# Fitting a helical minibinder to an HPr-like protein

A surface that mixes exposed aliphatic side chains with hydroxyls, backbone amides and charged groups poses a double problem: a binder has to cover the nonpolar atoms without leaving the polar ones stripped of water and unpaired. The target here, the catabolite repression HPr-like phosphocarrier protein of Salipaludibacillus, presents such a surface.

Target sequence: MEKKLMFCIPKGGFTVRESLEFVNFNSSFECEVSVVKNNRTINAKSILGTLSLLSTSKSGEELMIHLNGEDAEYASQQIARFIDKKITKANSKLDFSKPVESWL

The starting design is a 70-residue minibinder with two helices: NNEEEEEADEDERRLRRFIRKALELYLKIEKKLQEAKEKGDESAEEIRKELKKVEEKYDKRIYEMAKALN

A model of the two together, with the target as the first chain:
Amino acid sequence: MEKKLMFCIPKGGFTVRESLEFVNFNSSFECEVSVVKNNRTINAKSILGTLSLLSTSKSGEELMIHLNGEDAEYASQQIARFIDKKITKANSKLDFSKPVESWL
Amino acid sequence: NNEEEEEADEDERRLRRFIRKALELYLKIEKKLQEAKEKGDESAEEIRKELKKVEEKYDKRIYEMAKALN
Repeated sequence: MEKKLMFCIPKGGFTVRESLEFVNFNSSFECEVSVVKNNRTINAKSILGTLSLLSTSKSGEELMIHLNGEDAEYASQQIARFIDKKITKANSKLDFSKPVESWL
Repeated sequence: NNEEEEEADEDERRLRRFIRKALELYLKIEKKLQEAKEKGDESAEEIRKELKKVEEKYDKRIYEMAKALN
């Protein structure tokens, strides 16, 4: 089963610590987890592989996460949530007491 | 305690420097791999195995160093 997930690198990018957390999280899934950018495909369960891609990436650039395996759908949902929490944390100036509709 | 916070900051900086040196090696090997693949060179398979060994060796070390910071 194959899934693709797109995301933009958040403001400030990934720190080394955040990248390690990301790799550790990806490693919890059985499916293959890859990050694709500009003809490079990196094993997202490898610390070095992942850092090699993120170290040359800027905030706002798009990356594709490619998932291949039986748990790919579940993994894509969980990884999307992980990335969304990172993006929300990076933009923590937002007032979360307001309804989402007021931001649309 | 400032001494403990300062020591932890130094340990994190050591980890960052180690990672940076490992990335320099990784990127050099990955570049060789891409060049070999473009030429259809059979050495690409050997280079891919070398890259995987570097990943496994340094991933283990980085994980150990990061775990020790906790």

All structures and all shifts in binding described here are computed, and none has been checked by experiment. Each round mutates the working design, meaning the best so far, and is compared with it.

## Around the target's Ile47 and Leu48

Round 1 makes A22G/E55K. The binder's Ala22, in helix 1, rests on the target's Leu48, and Glu55, in helix 2, lies against target Ser46. Predicted binding is sharply reduced, and no reliable bound arrangement emerges. Glycine may loosen the helix and the charge reversal may be unfavorable, but their effects cannot be separated.

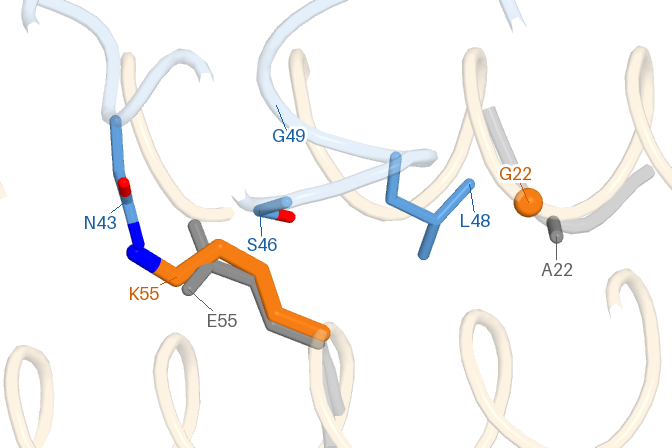
A22G/E55K is overlaid on the earlier pose, with old side chains in gray, new ones in orange, and target Asn43, Ser46, Leu48 and Gly49 in blue. Here and below, any dashes link polar atoms that lie close in one sampled model; the text follows the consensus of the predictions, so the two can differ.

Round 2 changes the same alanine over target Leu48 with A22V. Predicted affinity is lower. Valine still meets Leu48, but the binder's Tyr58 no longer does, suggesting that the branched side chain crowds a neighbor off their shared partner.

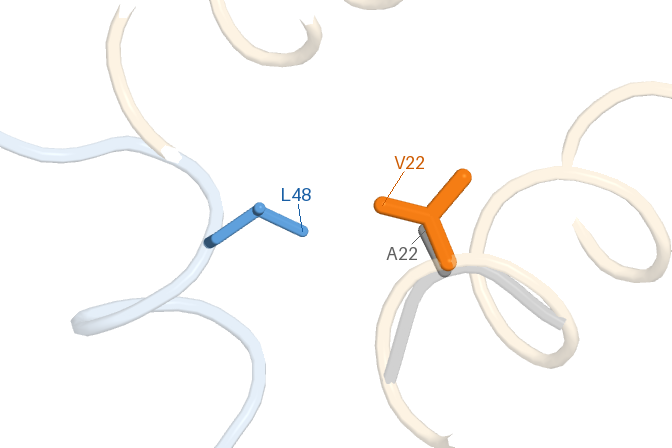
A22V is shown beside target Leu48, with the old binder overlaid on the new pose.

In round 3, Y58I/I62R replaces two helix 2 residues that cover target Leu48 and Ile47, respectively. The pair is predicted to diminish binding greatly, and the binder cannot be placed with confidence. Losing a ring or bringing charge to a nonpolar patch could each be responsible.

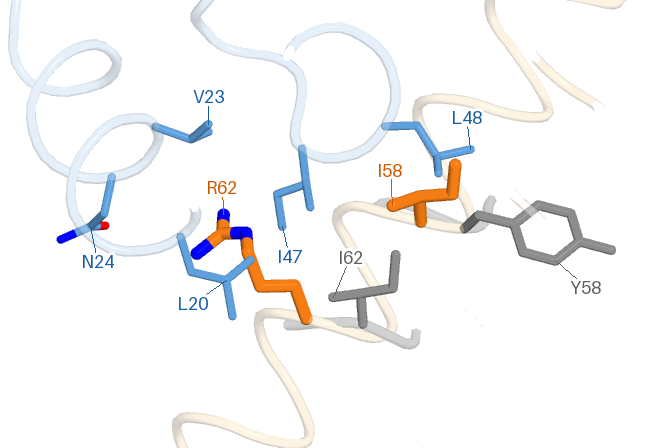
Y58I/I62R is overlaid on the earlier pose near target Leu20, Val23, Asn24, Ile47 and Leu48.

Round 4, I62V, removes one carbon from the side chain covering target Ile47. Predicted binding is reduced. The contact survives, but valine probably fills the space less completely.

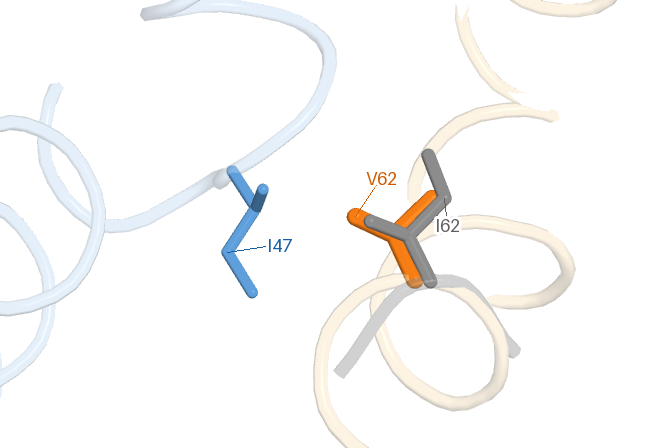
I62V is shown beside target Ile47, with the old binder overlaid on the new pose.

## Helix 1 across the target's Leu51 and Ser52

The binder's Ile19 only grazes target Val16 and Leu51, and round 5 shortens it with I19A. Predicted affinity is lower. Alanine keeps just a faint touch on Leu51, while binder Glu55 gains a hydrogen bond to target Ser46. Such marginal contacts explain little, and isoleucine may also support the binder's own fold.

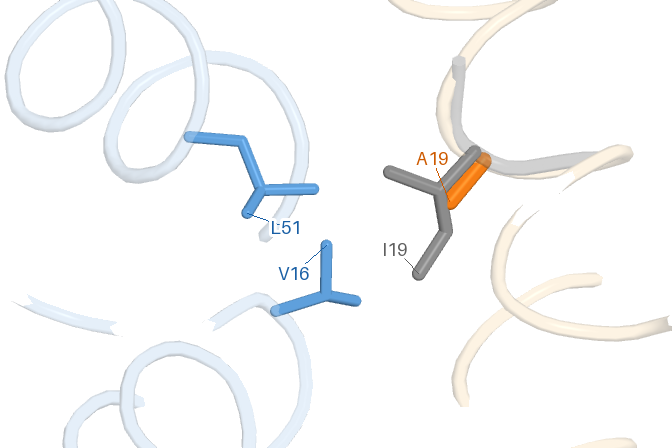
I19A is shown near target Val16 and Leu51, with the old binder overlaid on the new pose.

Round 6 introduces Y26D/E30D. The binder's Tyr26 spreads over target Leu48, Gly49 and Ser52, while Glu30 forms a salt bridge with target Arg40. Together the mutations are predicted to diminish binding. Asp26 retains Leu48 and Ser52 and hydrogen-bonds to the latter, but loses Gly49. Asp30 preserves the salt bridge, and binder Glu55 now reaches Leu48. A small charged group may be a poor substitute for a ring here, though shortening residue 30 could also contribute.

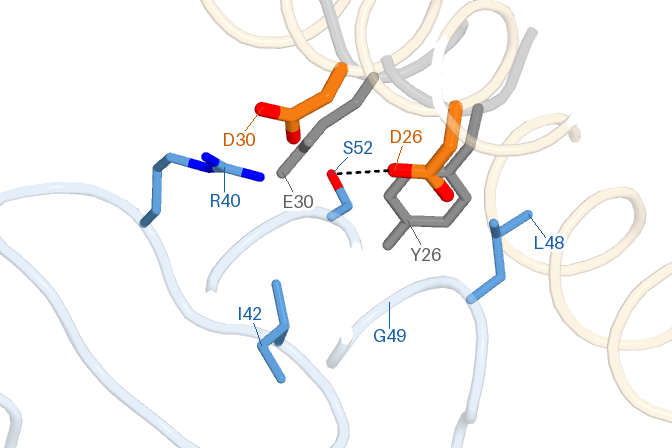
Y26D/E30D is shown with target Arg40, Ile42, Leu48, Gly49 and Ser52.

Round 7 tries L23Y/Y63F. The binder's Leu23 nestles among target Leu48, Leu51 and Ser52, and Tyr63, in helix 2, brushes target Ile47. Predicted affinity is far lower, with no dependable model of the complex. Tyrosine may be too large for position 23, but neither mutation is tested alone.

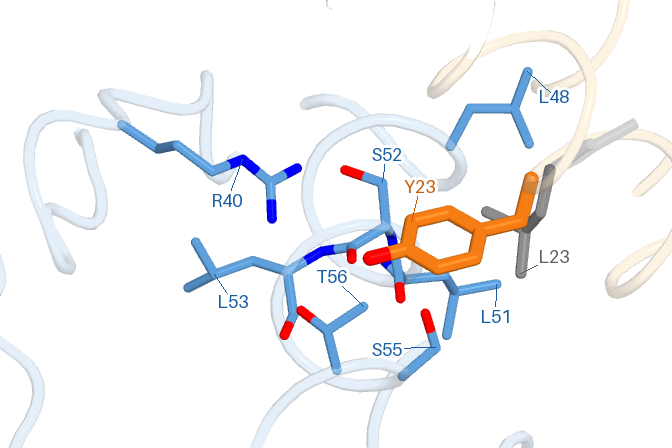
L23Y is overlaid on the earlier pose among target residues including Leu48, Leu51, Ser52 and Ser55.

Round 8, Y26H, exchanges the ring lying over target Leu48, Gly49 and Ser52. Predicted binding is improved, and the variant becomes the working design. Histidine keeps all three contacts and adds a hydrogen bond to Ser52, while binder Glu30 settles against target Arg40. Aspartate also makes that hydrogen bond in round 6, so the advantage plausibly lies in combining it with a flat ring that still covers Gly49.

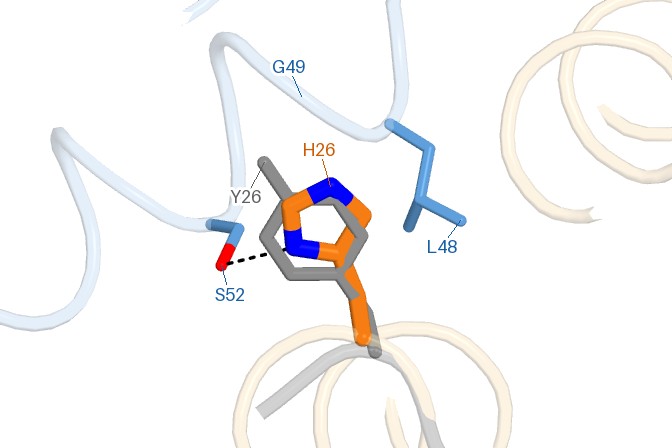
Y26H is shown with target Leu48, Gly49 and Ser52, with the old binder overlaid on the new pose.

## The target's C-terminal tail and Asn39 loop

In the working design, binder Ile19 now leans on Trp103 in the target's tail. Round 9 makes I19Q, which is predicted to diminish binding severely. Glutamine still touches Trp103, so the contacts do not explain the loss. Taken with I19A, the result suggests a preference for nonpolar bulk.

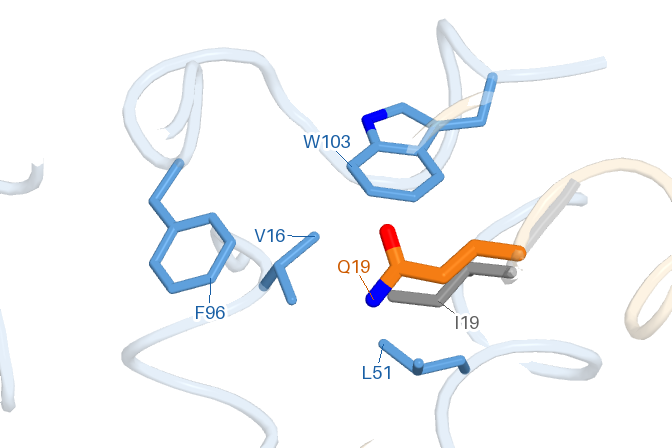
I19Q is shown with target Val16, Leu51, Phe96 and Trp103.

Round 10, R16Y/I62T, alters a helix 1 arginine that lies against target Trp103 and the isoleucine over target Ile47. Predicted binding is greatly reduced, and the binder's placement becomes uncertain. A cost from the smaller, more polar threonine would agree with I62V, although R16Y may share the blame.

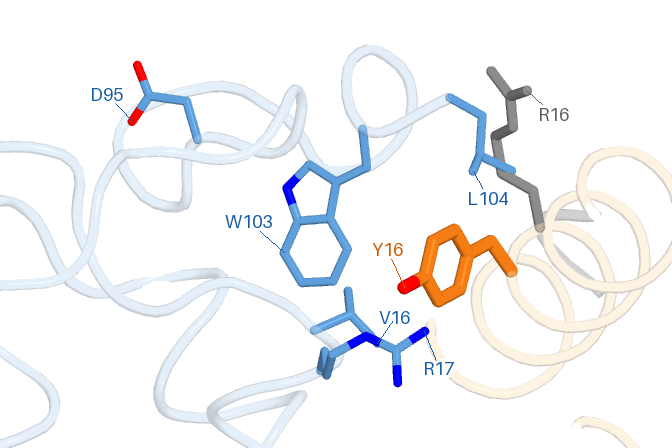
R16Y is shown with target Val16, Arg17, Asp95, Trp103 and Leu104.

Farther along helix 1, Gln34 hydrogen-bonds to the backbone of target Asn39. Round 11 makes Q34L. It is predicted to boost binding and is carried forward. Leucine rests against Asn39 without the hydrogen bond, and binder Leu23 loses a contact with target Leu104. An exposed hydrogen bond competes with water and may be worth little, whereas leucine offers packing and favors a helix.

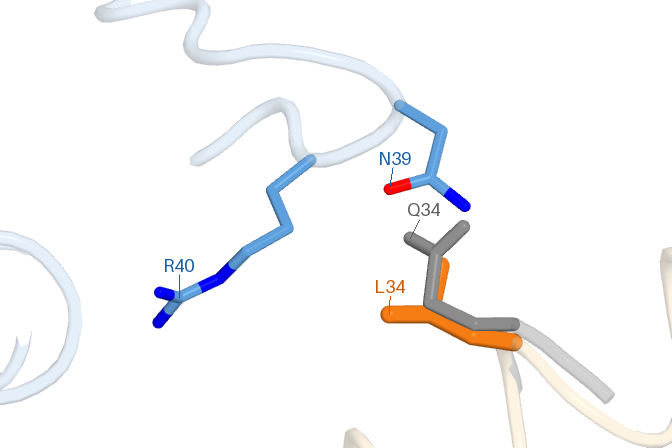
Q34L is shown beside target Asn39 and Arg40.

## Both helices along the target's Ser46 to Ser55

Round 12 applies E55L to a helix 2 glutamate that at this stage sits against target Gly49. Predicted affinity is much lower. Leucine meets target Leu48 instead and the binder shifts, parting its His26 from target Gly49, its Leu27 from target Thr56, and its Glu30 from close packing with target Arg40. The new nonpolar contact seems to come at the expense of helix 1's alignment.

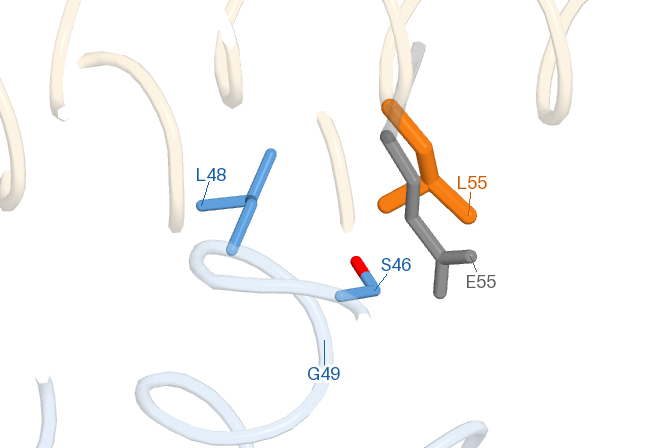
E55L is shown with target Ser46, Leu48 and Gly49.

Round 13, L23I/Y63E, revisits the leucine among target Leu48, Leu51 and Ser52 and the tyrosine that skims target Ile47. Predicted affinity is higher, and both mutations enter the working design. Ile23 keeps Leu51 and Ser52 while trading Leu48 for target Ser55, and Glu63 makes fuller contact with Ile47. Isoleucine may fit this stretch better, and glutamate can lay its methylenes on a nonpolar neighbor while its charge stays in water. Either could account for the gain.

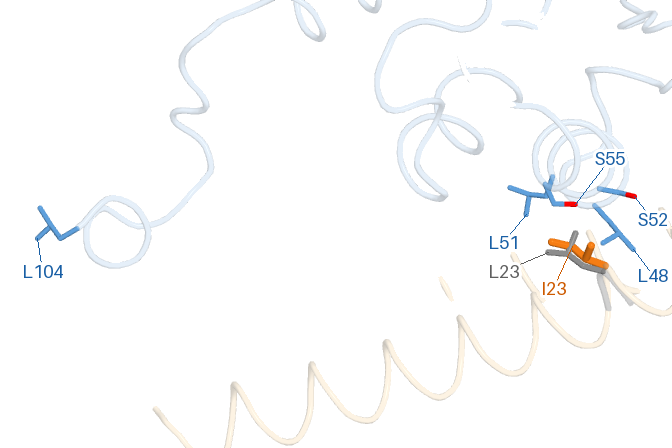
L23I is shown with target Leu48, Leu51, Ser52, Ser55 and Leu104.

In round 14, Y58R/I62T changes the helix 2 pair covering target Leu48 and Ile47. Predicted binding is steeply reduced, and no trustworthy pose results. As in round 3, the likely cause is poorer nonpolar cover for these two side chains, with each mutation's share unknown.

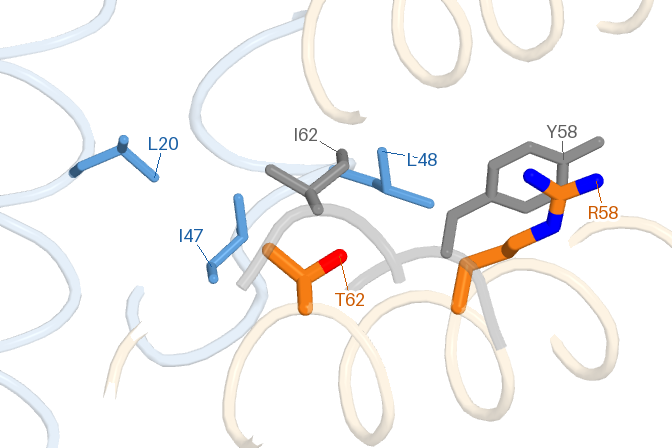
Y58R/I62T is shown with target Leu20, Ile47 and Leu48.

Round 15 makes I23P/D59N. The binder's Ile23 contacts target Leu51, Ser52 and Ser55. Its Asp59, in helix 2, sits against target Ser46 and Ile47 and hydrogen-bonds to Ser46 and to the backbone of Ile47 and Leu48. The pair is predicted to diminish binding drastically, leaving no credible docked structure. Proline probably disrupts helix 1, and asparagine may be a weaker partner than a carboxylate for the free backbone amides at the start of a target helix. The two effects remain entangled.

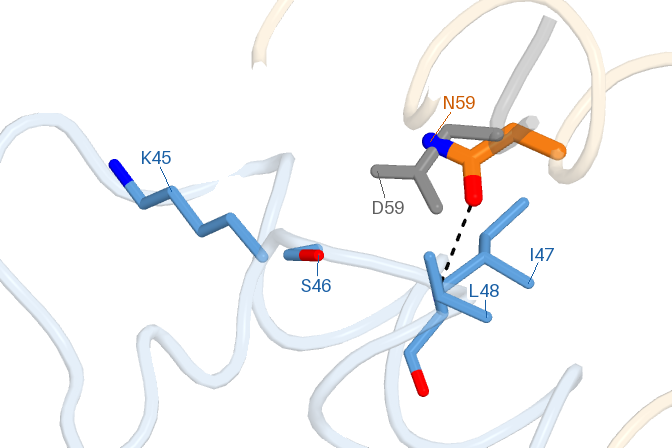
D59N is shown with target Lys45, Ser46, Ile47 and Leu48.

## The flanks of the binding face

Round 16, D9L/K67N, changes one residue in each helix, neither in steady contact with the target. Predicted binding is essentially unchanged, and the working design stands. The replacements also fail to engage the target, which probably explains their neutrality.

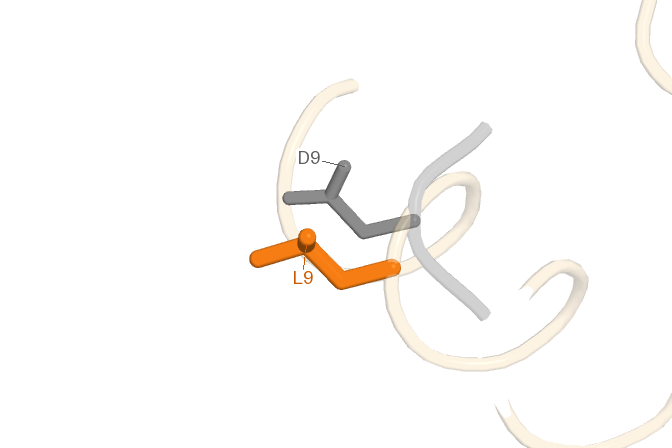
D9L is shown with no target residue near enough to draw.

Round 17 brings E12I/I29T to two helix 1 positions that lack a lasting target partner. Predicted affinity is about the same, so neither is kept. The new residues also lack partners, and a contact gained between binder Ile23 and target Leu104 brings no evident benefit.

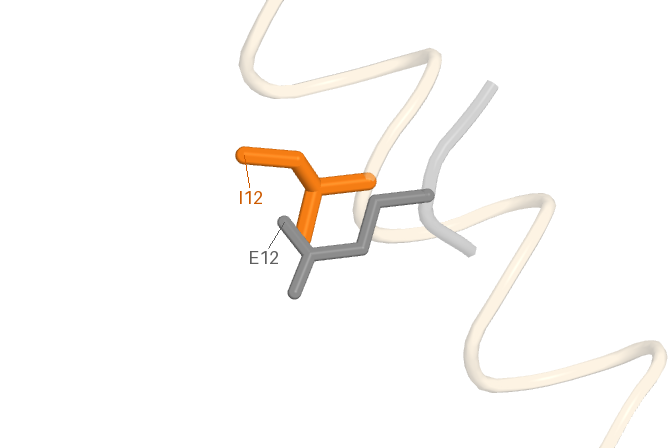
E12I, from the double mutant, is shown with no target residue within drawing range.

Round 18 tests E12I alone, again replacing a glutamate that stays clear of the target. Predicted binding holds roughly level, and the mutation is set aside. Isoleucine finds no partner either, suggesting that added hydrophobicity needs something to cover.

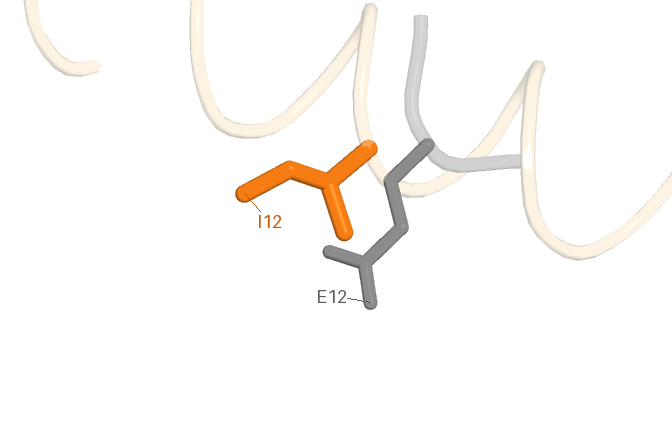
The single mutation E12I is shown without any nearby target residue.

Round 19, N1S/K39N, alters the binder's N-terminal residue and a helix 1 lysine, neither of which holds a target contact. Predicted affinity is effectively unchanged, and the working design is retained. Neither replacement gains a contact, presumably because both lie too far away.

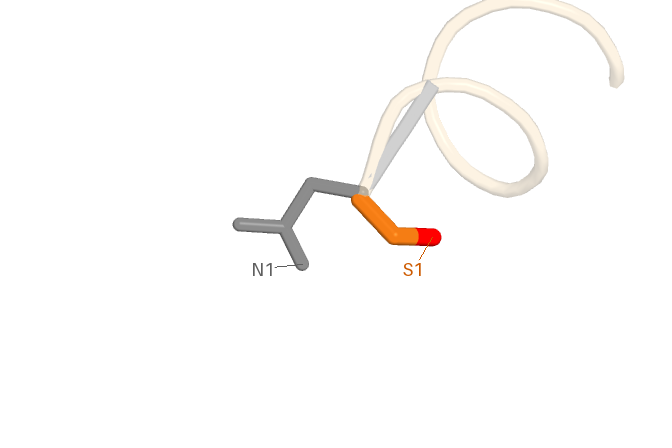
N1S is shown with the old binder overlaid on the new pose and no target residue close enough to draw.

## The interface as a whole

The best design is the one from round 13, carrying L23I/Y26H/Q34L/Y63E. Its predicted binding is greatly improved over the start, and its interface is modelled with confidence.

Final sequence: NNEEEEEADEDERRLRRFIRKAIELHLKIEKKLLEAKEKGDESAEEIRKELKKVEEKYDKRIEEMAKALN

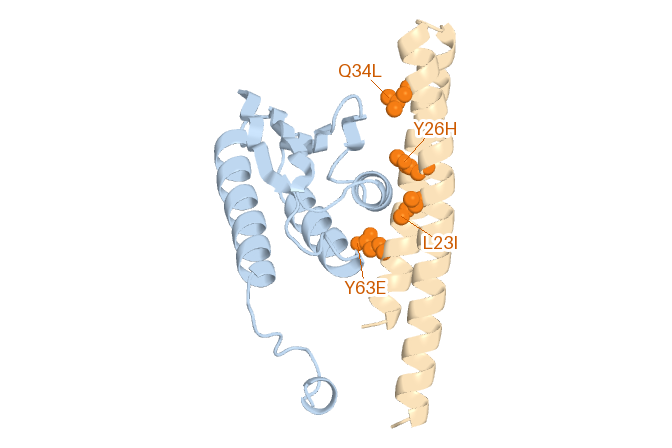
The final complex is shown with the target in pale blue, the binder in pale orange, and side chains that differ from the start as orange spheres.

The predictions favor a binder that closely covers the target's Ile47 and Leu48, with a small alanine at position 22, an aromatic residue at 58 and a full-sized isoleucine at 62. Beside them, binder Asp59 supplies a carboxylate for target Ser46 and the adjoining backbone, although positions 58 and 59 are probed only in double mutants. Along helix 1, they favor nonpolar bulk at 19, a ring at 26 that can hydrogen-bond to target Ser52, and an acid at 30 facing target Arg40, with binder Leu27 resting on target Thr56. The binder's Ile23 and Glu63 are favored as a pair. Leucine is preferred to glutamine at 34, even though its contact with target Asn39 is not among the steady ones in the final model.

The same predictions argue against growing Ala22, shrinking Ile19 or Ile62, making position 19 polar, or replacing Glu55 with leucine. On the weaker evidence of paired mutations, they also disfavor glycine at 22, tyrosine or proline at 23, aspartate at 26, lysine at 55, and charged or small polar residues at 58 and 62. The substitutions tried away from the contact face make little predicted difference.